The target is an N-acetyltransferase from Streptococcus.

Target sequence: MTVKPLVAFAQNTHIETERLKLRPMVAADLDDYHAFTSDDELLKYNYHAHKDKRESLEGLVMYNMASPLGRYAIELKENQRMIGNIVLYLNDEQDVASIGYTLHVNYHHQGYAIEAALALKELFWEVADLKILTASCDSRNNASEKVMKKLGMQLVRRREGAKNLRGEIVTMLDYEIRKPVNEV

Starting minibinder sequence: SPKYTFEQLDEVAAKIKEAYKEAVRLLEEYKETGDEEVLKKLNKQSPIILRLWDLYRIMIVDLFTS

The predicted pose of the binder on its target:
């Protein structure tokens, strides 16, 4: 019935929801990708914003084209624009996936992040031998934490004194949800 | 039984690696020059790489679920 998570990712490179298409990123996404990866205020709890399109193109080539499985452009069906990205990172044992996303500021508070994240959780809970979904956010990132709670995740650890990708000392919140036990 | 072999999977992986090397070369050229014609070439290279990944993933599914 279920398969190893990497096989499930290989089977599901294109996922549709009510309003979204989750699909592989391509170099032609550069302008839409840059529009949100260059927003320093949006990314203040994550990584340094890209200073120009060269840095954004490097991100597309070096991460997304190099290893596309589990990495999705979030495309809005209404306007066919890439409005963000969402990624599942598998651990080596393939029993845990970490979820991360970024969404253009103009598309916040419209349920798009949770729509994309729920679609991934529900699909891979059903088709993959995936046991645990995790996510982490800076303790100051209330929006990200709200999405984790809407996914049904629970806080399992606070990592005080952590160093973020900007070199700041922060508290990271680690959330997880375990797949319900099936009796088969 | 599977339609593909692990040797065929390795051949496609090698083609992905070669296609990806060209994408990295174009990226580095664009980073140095800002030449929009180089970006245009990279935009054409991206779907070539995706088609190779599509073949690769079809083989993975076949080999691990047949």
């Amino acid at each position: 019935m279920t398969v190893k998570p990497l096989v499930a990712f290989a089977q599901n490179t294109h996922i549709e929801t009510e309003r979204l298409k989750l699909r592989p990123m391509v170099a032609a996404d550069l302008d839409d990708y840059h529009a949100f990866t260059s927003d320093d205020e949006l990314l203040k709890y994550n990584y340094h914003a890209h200073k120009d399109k060269r840095e954004s193109l490097e991100g597309l080539v070096m991460y997304n084209m190099a290893s596309p499985l589990g990495r999705y452009a979030i495309e809005l069906k209404e306007n066919q624009r890439m409005i963000g990205n969402i990624v599942l990172y598998l651990n080596d044992e393939q029993d845990v996936a970490s979820i991360g996303y970024t969404l253009h500021v103009n598309y916040h508070h419209q349920g798009y992040a949770i729509e994309a994240a729920l679609a991934l959780k529900e699909l891979f809970w059903e088709v993959a031998d995936l046991k645990i979904l995790t996510a982490s956010c800076d303790s100051r990132n209330n929006a990200s934490e709200k999405v984790m709670k809407k996914l049904g995740m629970q806080l399992v650890r606070r990592r005080e004194g952590a160093k973020n990708l900007r070199g700041e000392i922060v508290t990271m919140l680690d959330y997880e949800i375990r797949k319900p036990v099936n009796e088969v | 039984s599977p339609k593909y072999t692990f040797e065929q999977l390795d051949e496609v992986a090698a083609k992905i690696k070669e296609a990806y090397k060209e994408a990295v070369r174009l990226l580095e050229e664009y980073k140095e020059t800002g030449d929009e014609e180089v970006l245009k070439k990279l935009n054409k290279q991206s779907p070539i790489i995706l088609r190779l990944w599509d073949l690769y993933r079809i083989m993975i599914v076949d080999l691990f679920t047949s």

All structures and binding effects here are computed predictions, and experiments might show something different.

Suppose the binder takes the mutation R51→E, which reverses the charge of a helix 2 residue with no stable target contact. Would that be a predicted upgrade on the template, meaning the best design so far, here the starting one?

Prediction: No, a downgrade. The mutant cannot be placed reliably on the target. The charge reversal may disturb the binder's own electrostatics, but no direct contact explains the result. The template keeps R51.

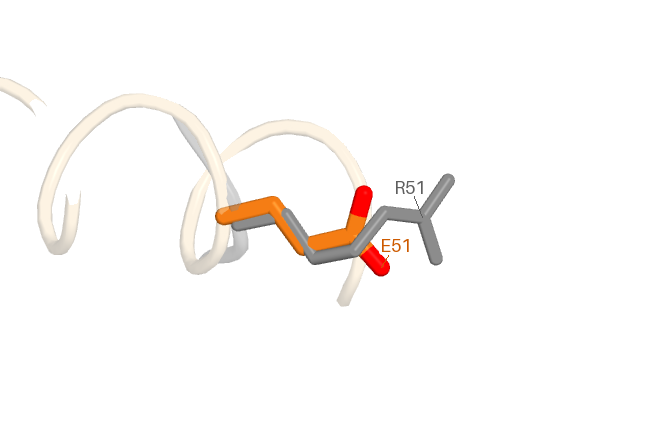
R51→E, with the old side chain in gray and the new in orange; target residues, blue in these close-ups, are too distant to appear here. These views use one predicted model apiece and draw its polar contacts as dashes; some don't hold up in repeat predictions, and the text doesn't count them.

Would Y20→H together with S46→E be a gain or a loss for modelled binding? On binder helix 1, Y20 hydrogen-bonds to the backbone of target V61 and rests against V61, M65 and A66. On helix 2, S46 hydrogen-bonds to the backbone of target A27 and touches V26, A27 and M65.

Prediction: A large loss, with no dependable bound arrangement. A long, charged glutamate may fit poorly where serine sits among nonpolar residues, though this pair alone cannot assign blame. The template is unchanged.

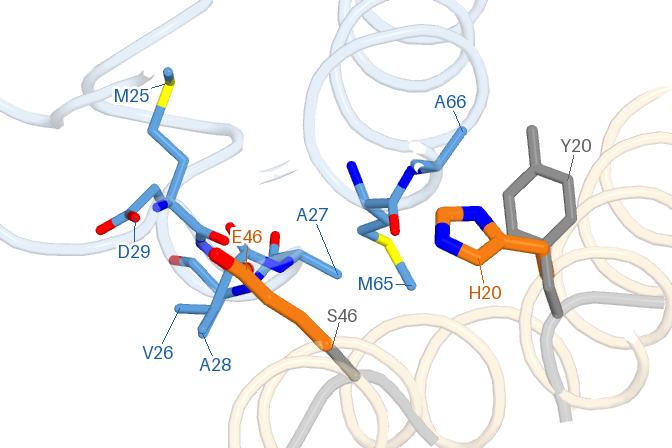
Y20→H and S46→E, overlaid on the template's pose, near target V26, A27, M65 and A66.

Does the mutant E7→K gain or lose predicted affinity? E7 lies on binder helix 1 and makes no lasting contact with the target.

Prediction: It loses affinity. The lysine makes no lasting contact either, so the interface offers no explanation. The template stays as it is.

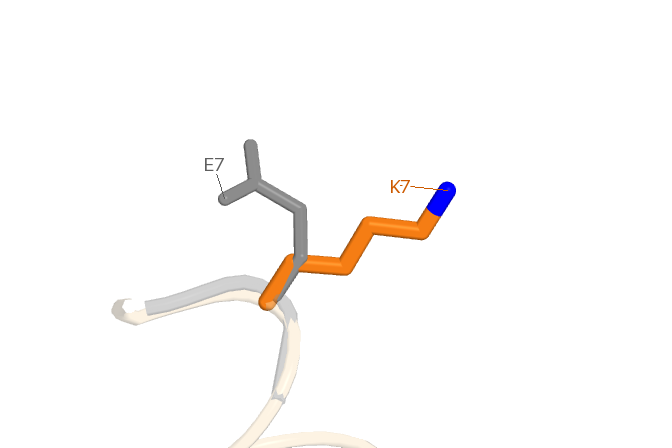
E7→K, with no target residue near enough to draw.

Would the binder be expected to bind better or worse after L50→K and W53→L? Both sit on helix 2, where L50 touches target P24 and V26, and W53 lies against target loop residues P68 and L69.

Prediction: Much worse, and the mutant's position on the target becomes uncertain. Lysine brings charge to a nonpolar patch, while leucine offers less surface than tryptophan's broad ring. Either could be responsible, and neither is kept.

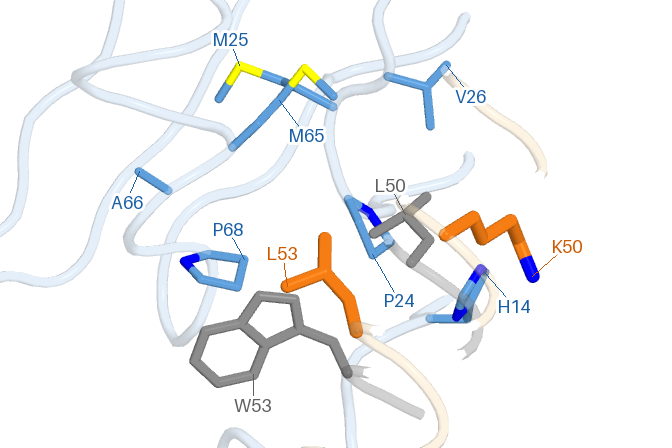
L50→K and W53→L, with target residues including P24, V26, M65 and P68.

Is the mutant with Y20→H alone modelled as a better binder than the template? The tyrosine it replaces touches target V61, M65 and A66 and hydrogen-bonds to the V61 backbone.

Prediction: Yes, it is the better binder by far. H20 keeps the hydrogen bond and packs against only A66. Elsewhere, binder V24 now meets target M62, the backbone of binder Y30 hydrogen-bonds to target R54, and binder K31 leans on that arginine too. Binder L50 loses its contact with target V26.

The smaller ring may let helix 1 settle more snugly while preserving the polar anchor. Since the earlier pair differs from this mutant only by S46→E, the glutamate appears to have caused that loss. H20 enters the template.

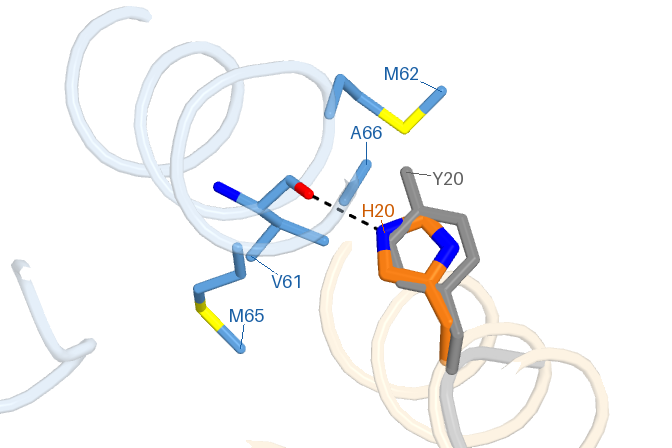
Y20→H beside target V61, M62, M65 and A66.

Is a mutant carrying L27→Y and F64→I a predicted improvement? Binder L27, on helix 1, nestles among target L57, E58, V61 and M62. Binder F64, near the end of helix 2, touches target V7.

Prediction: No, it is a large step backward, and no trustworthy pose emerges. Tyrosine may be too bulky for the space leucine fills, although the change at position 64 could also contribute. Both mutations are dropped.

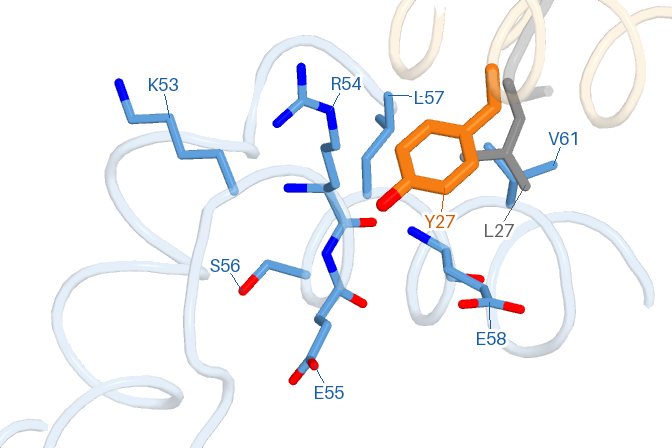
L27→Y, overlaid on the template's pose, with target residues including R54, L57, E58 and V61.

Suppose H20→Y and S46→V are swapped in together. Binder H20 hydrogen-bonds to the backbone of target V61 and touches A66, while binder S46 hydrogen-bonds to the backbone of target A27 and touches A27 and M65. Would this upgrade computed binding?

Prediction: No, a steep downgrade, with the binding pose left in doubt. Restoring tyrosine undoes a large gain, and valine lacks the hydroxyl that serine can offer to a backbone, so both changes plausibly hurt. The template keeps H20 and S46.

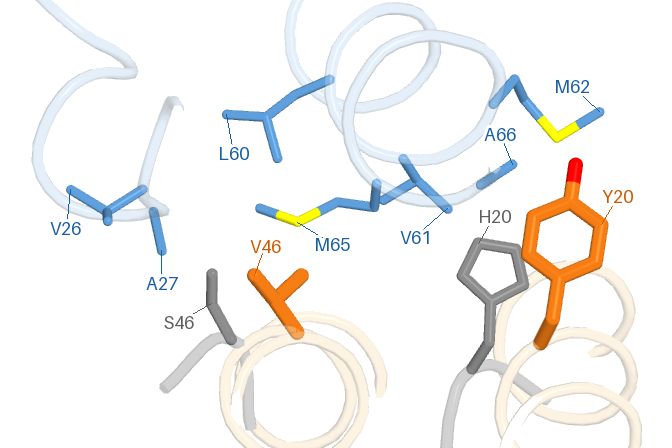
H20→Y and S46→V, with target residues including A27, V61, M65 and A66.

Would E7→K combined with L50→A be a gain or a loss for predicted binding? Binder E7 has no regular partner on the target, and in this template binder L50 touches only target P24.

Prediction: A gain. K7 still has no partner, A50 just grazes target V26, and binder W53 acquires a hydrogen bond to the backbone of target M65. Trimming position 50 may help the tryptophan, one helical turn away, to seat itself. E7→K alone scores worse on the starting design, which fits that reading, but L50→A is not tested alone, so the credit remains uncertain. Both mutations join the template.

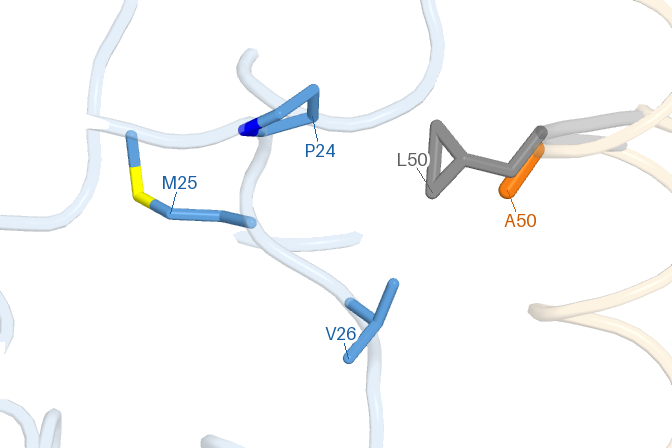
L50→A next to target P24, M25 and V26.

Does the binder gain or lose modelled affinity with P47→V and F64→Y? Both are on helix 2, where P47 has no persistent target contact and F64 rests on target V7.

Prediction: Neither gain nor loss. V47 does not engage the target, and Y64 keeps the contact with V7, probably because either aromatic ring can cover it. Valine generally strains a helix less than proline, but the pair shows no net benefit and is not adopted.

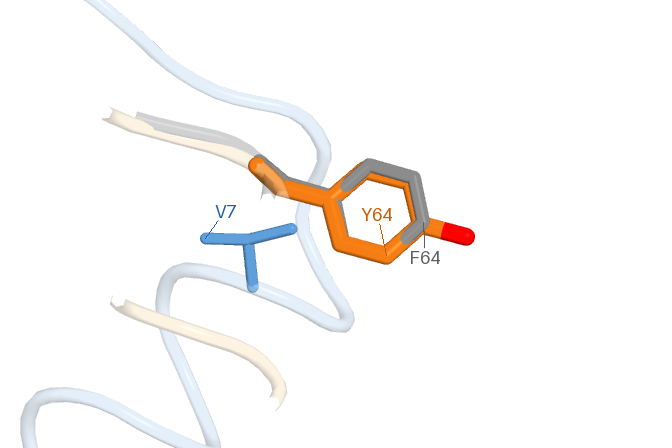
F64→Y beside target V7.

Would computed binding be better or worse after K41→R? This lysine on binder helix 2 has no consistent contact with the target.

Prediction: Neither, it should be similar. Arginine also finds no partner and keeps the positive charge, which likely explains the even result. K41 stays.

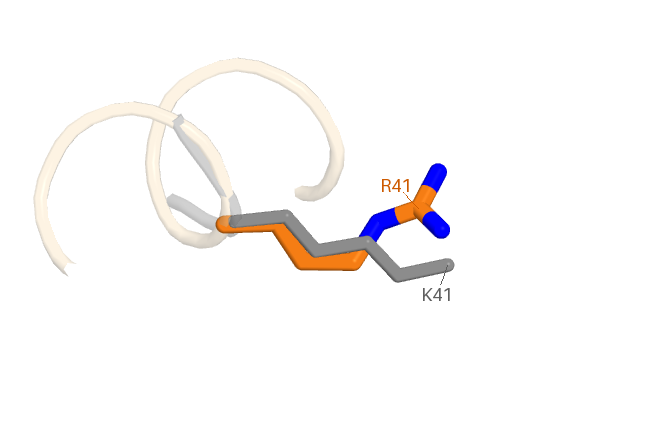
K41→R, with no target residue within drawing range.

Is the mutant with F64→Y and S66→N expected to be a better binder than the template? Binder F64 touches target V7, while S66, at the binder's tail, holds no stable contact.

Prediction: No, they are on par. Y64 meets V7, and N66 stays free of the target. Exchanging small polar residues at a loose end plausibly changes little. Neither mutation is carried forward.

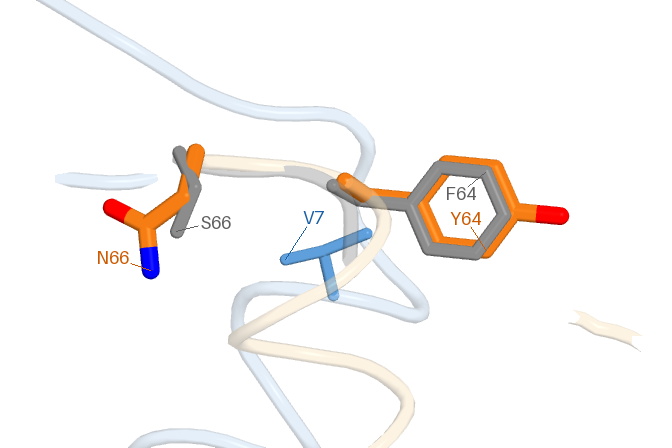
F64→Y and S66→N, shown with target V7.

Is F64→Y by itself a predicted improvement? It adds a hydroxyl to the binder ring that lies against target V7.

Prediction: No, it is on par. Tyrosine makes the same contact and gains no hydrogen bond to the target, suggesting that the ring does the work. The template keeps F64.

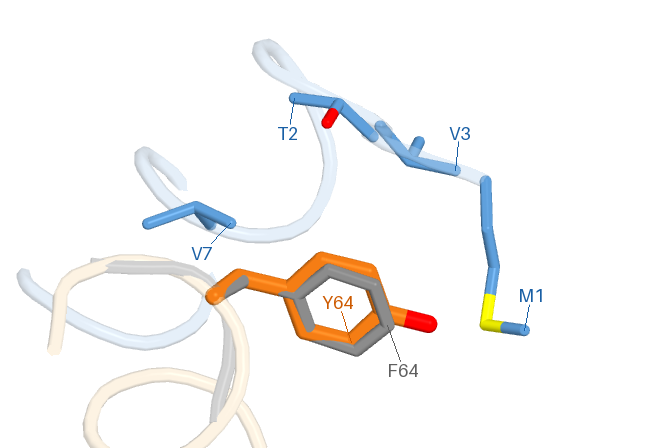
F64→Y near target M1, T2, V3 and V7.

Suppose K40→Q removes a positive charge from binder helix 2, at a position with no sustained target contact. Would that be an upgrade for modelled binding?

Prediction: No, more of a wash. Glutamine does not engage the target either, so this charge seems to matter little. K40 remains.

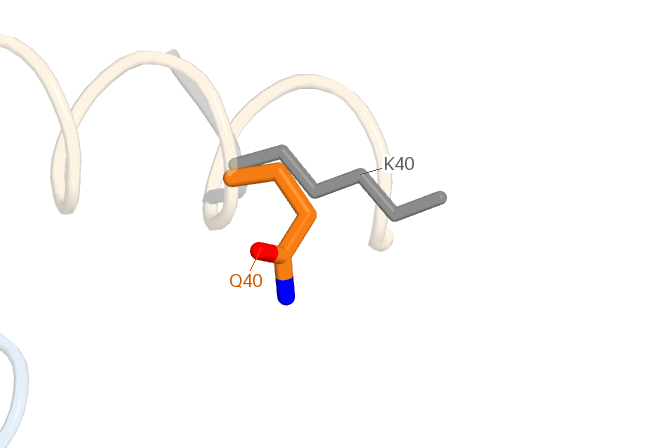
K40→Q, with no target residue close enough to show.

Would L27→F with F64→Y be a gain or a loss for expected binding? Binder L27 fits among target L57, E58, V61 and M62, and binder F64 contacts target V7.

Prediction: A large loss, leaving no reliable placement on the target. Because F64→Y alone is neutral on this template, L27→F is the likely cause. Both mutants with an aromatic residue at position 27 fare badly, which suggests that a rigid ring crowds the target helix whether or not it carries a hydroxyl. The template is retained.

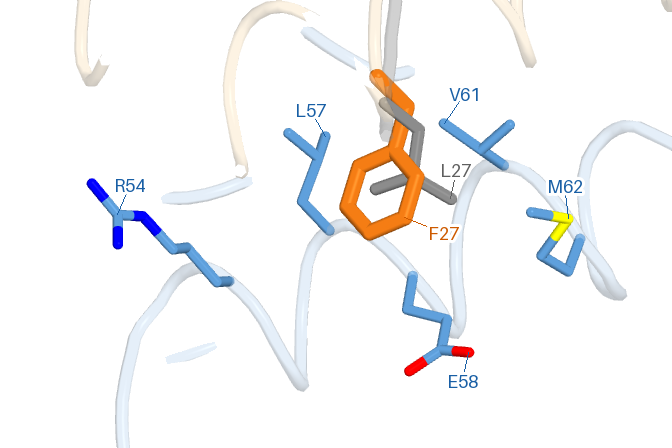
L27→F among target R54, L57, E58, V61 and M62.

Does a mutant with A14→G and Q45→T gain or lose predicted affinity? A14 sits on binder helix 1 and Q45 on helix 2, and neither keeps in contact with the target.

Prediction: It loses affinity. The new residues form no stable contacts either, so the cause may lie within the binder. Flexible glycine and beta-branched threonine both favor helices less than the residues they replace, though their effects cannot be separated here. Neither is kept.

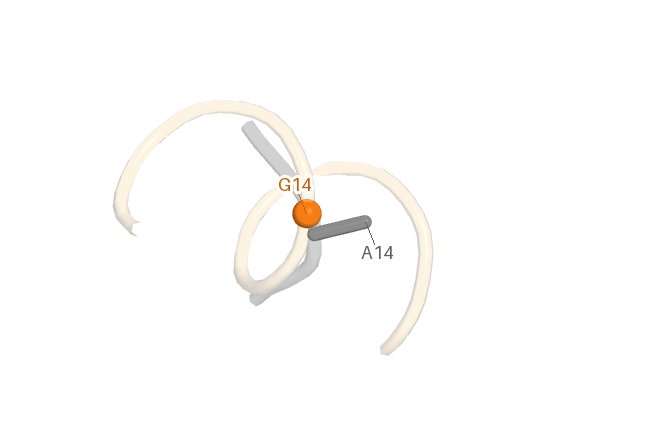
A14→G, with no target residue near enough to appear.

The best design overall carries E7→K, Y20→H and L50→A, and is predicted to bind far better than the starting design, with a confidently modelled interface.

Final sequence: SPKYTFKQLDEVAAKIKEAHKEAVRLLEEYKETGDEEVLKKLNKQSPIIARLWDLYRIMIVDLFTS

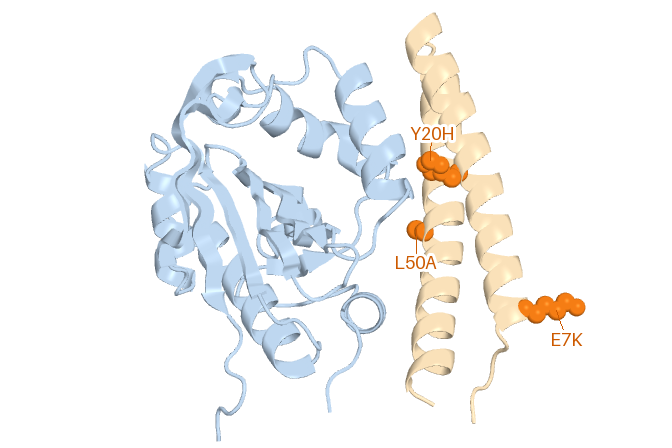
The final complex, with the target in pale blue, the binder in pale orange and the side chains that differ from the start as orange spheres.

The predictions favor a binder that covers the target helix bearing L57, V61 and M62 with medium-sized aliphatic side chains. Binder L27 is central, supported by V24, L39 and L42. Beside them, binder Y30 lies against target R54 and L57, and the positive charge of binder K31 pairs with target E58. Farther along helix 2, binder I60, V61 and F64 supply nonpolar surface to the patch formed by target V7, A10 and Q11, and tyrosine serves about as well as phenylalanine at position 64.

They also favor side chains that hydrogen-bond to the target's backbone: binder H20 to target V61, S46 to target A27, W53 to target M65 and R57 to target A10. Histidine is strongly preferred to tyrosine at position 20, and position 46 appears to want a small hydroxyl-bearing residue. The best design keeps a broad tryptophan ring against target P68 and L69, while alanine is enough at binder position 50.

The predictions argue against aromatic rings at binder position 27, glutamate or probably valine at 46, and the combination of lysine at 50 with leucine at 53. Away from the interface, mild substitutions at 40 and 41 make little difference, but R51→E and the pairing of A14→G with Q45→T both weaken predicted binding, so positions without target contacts also need care.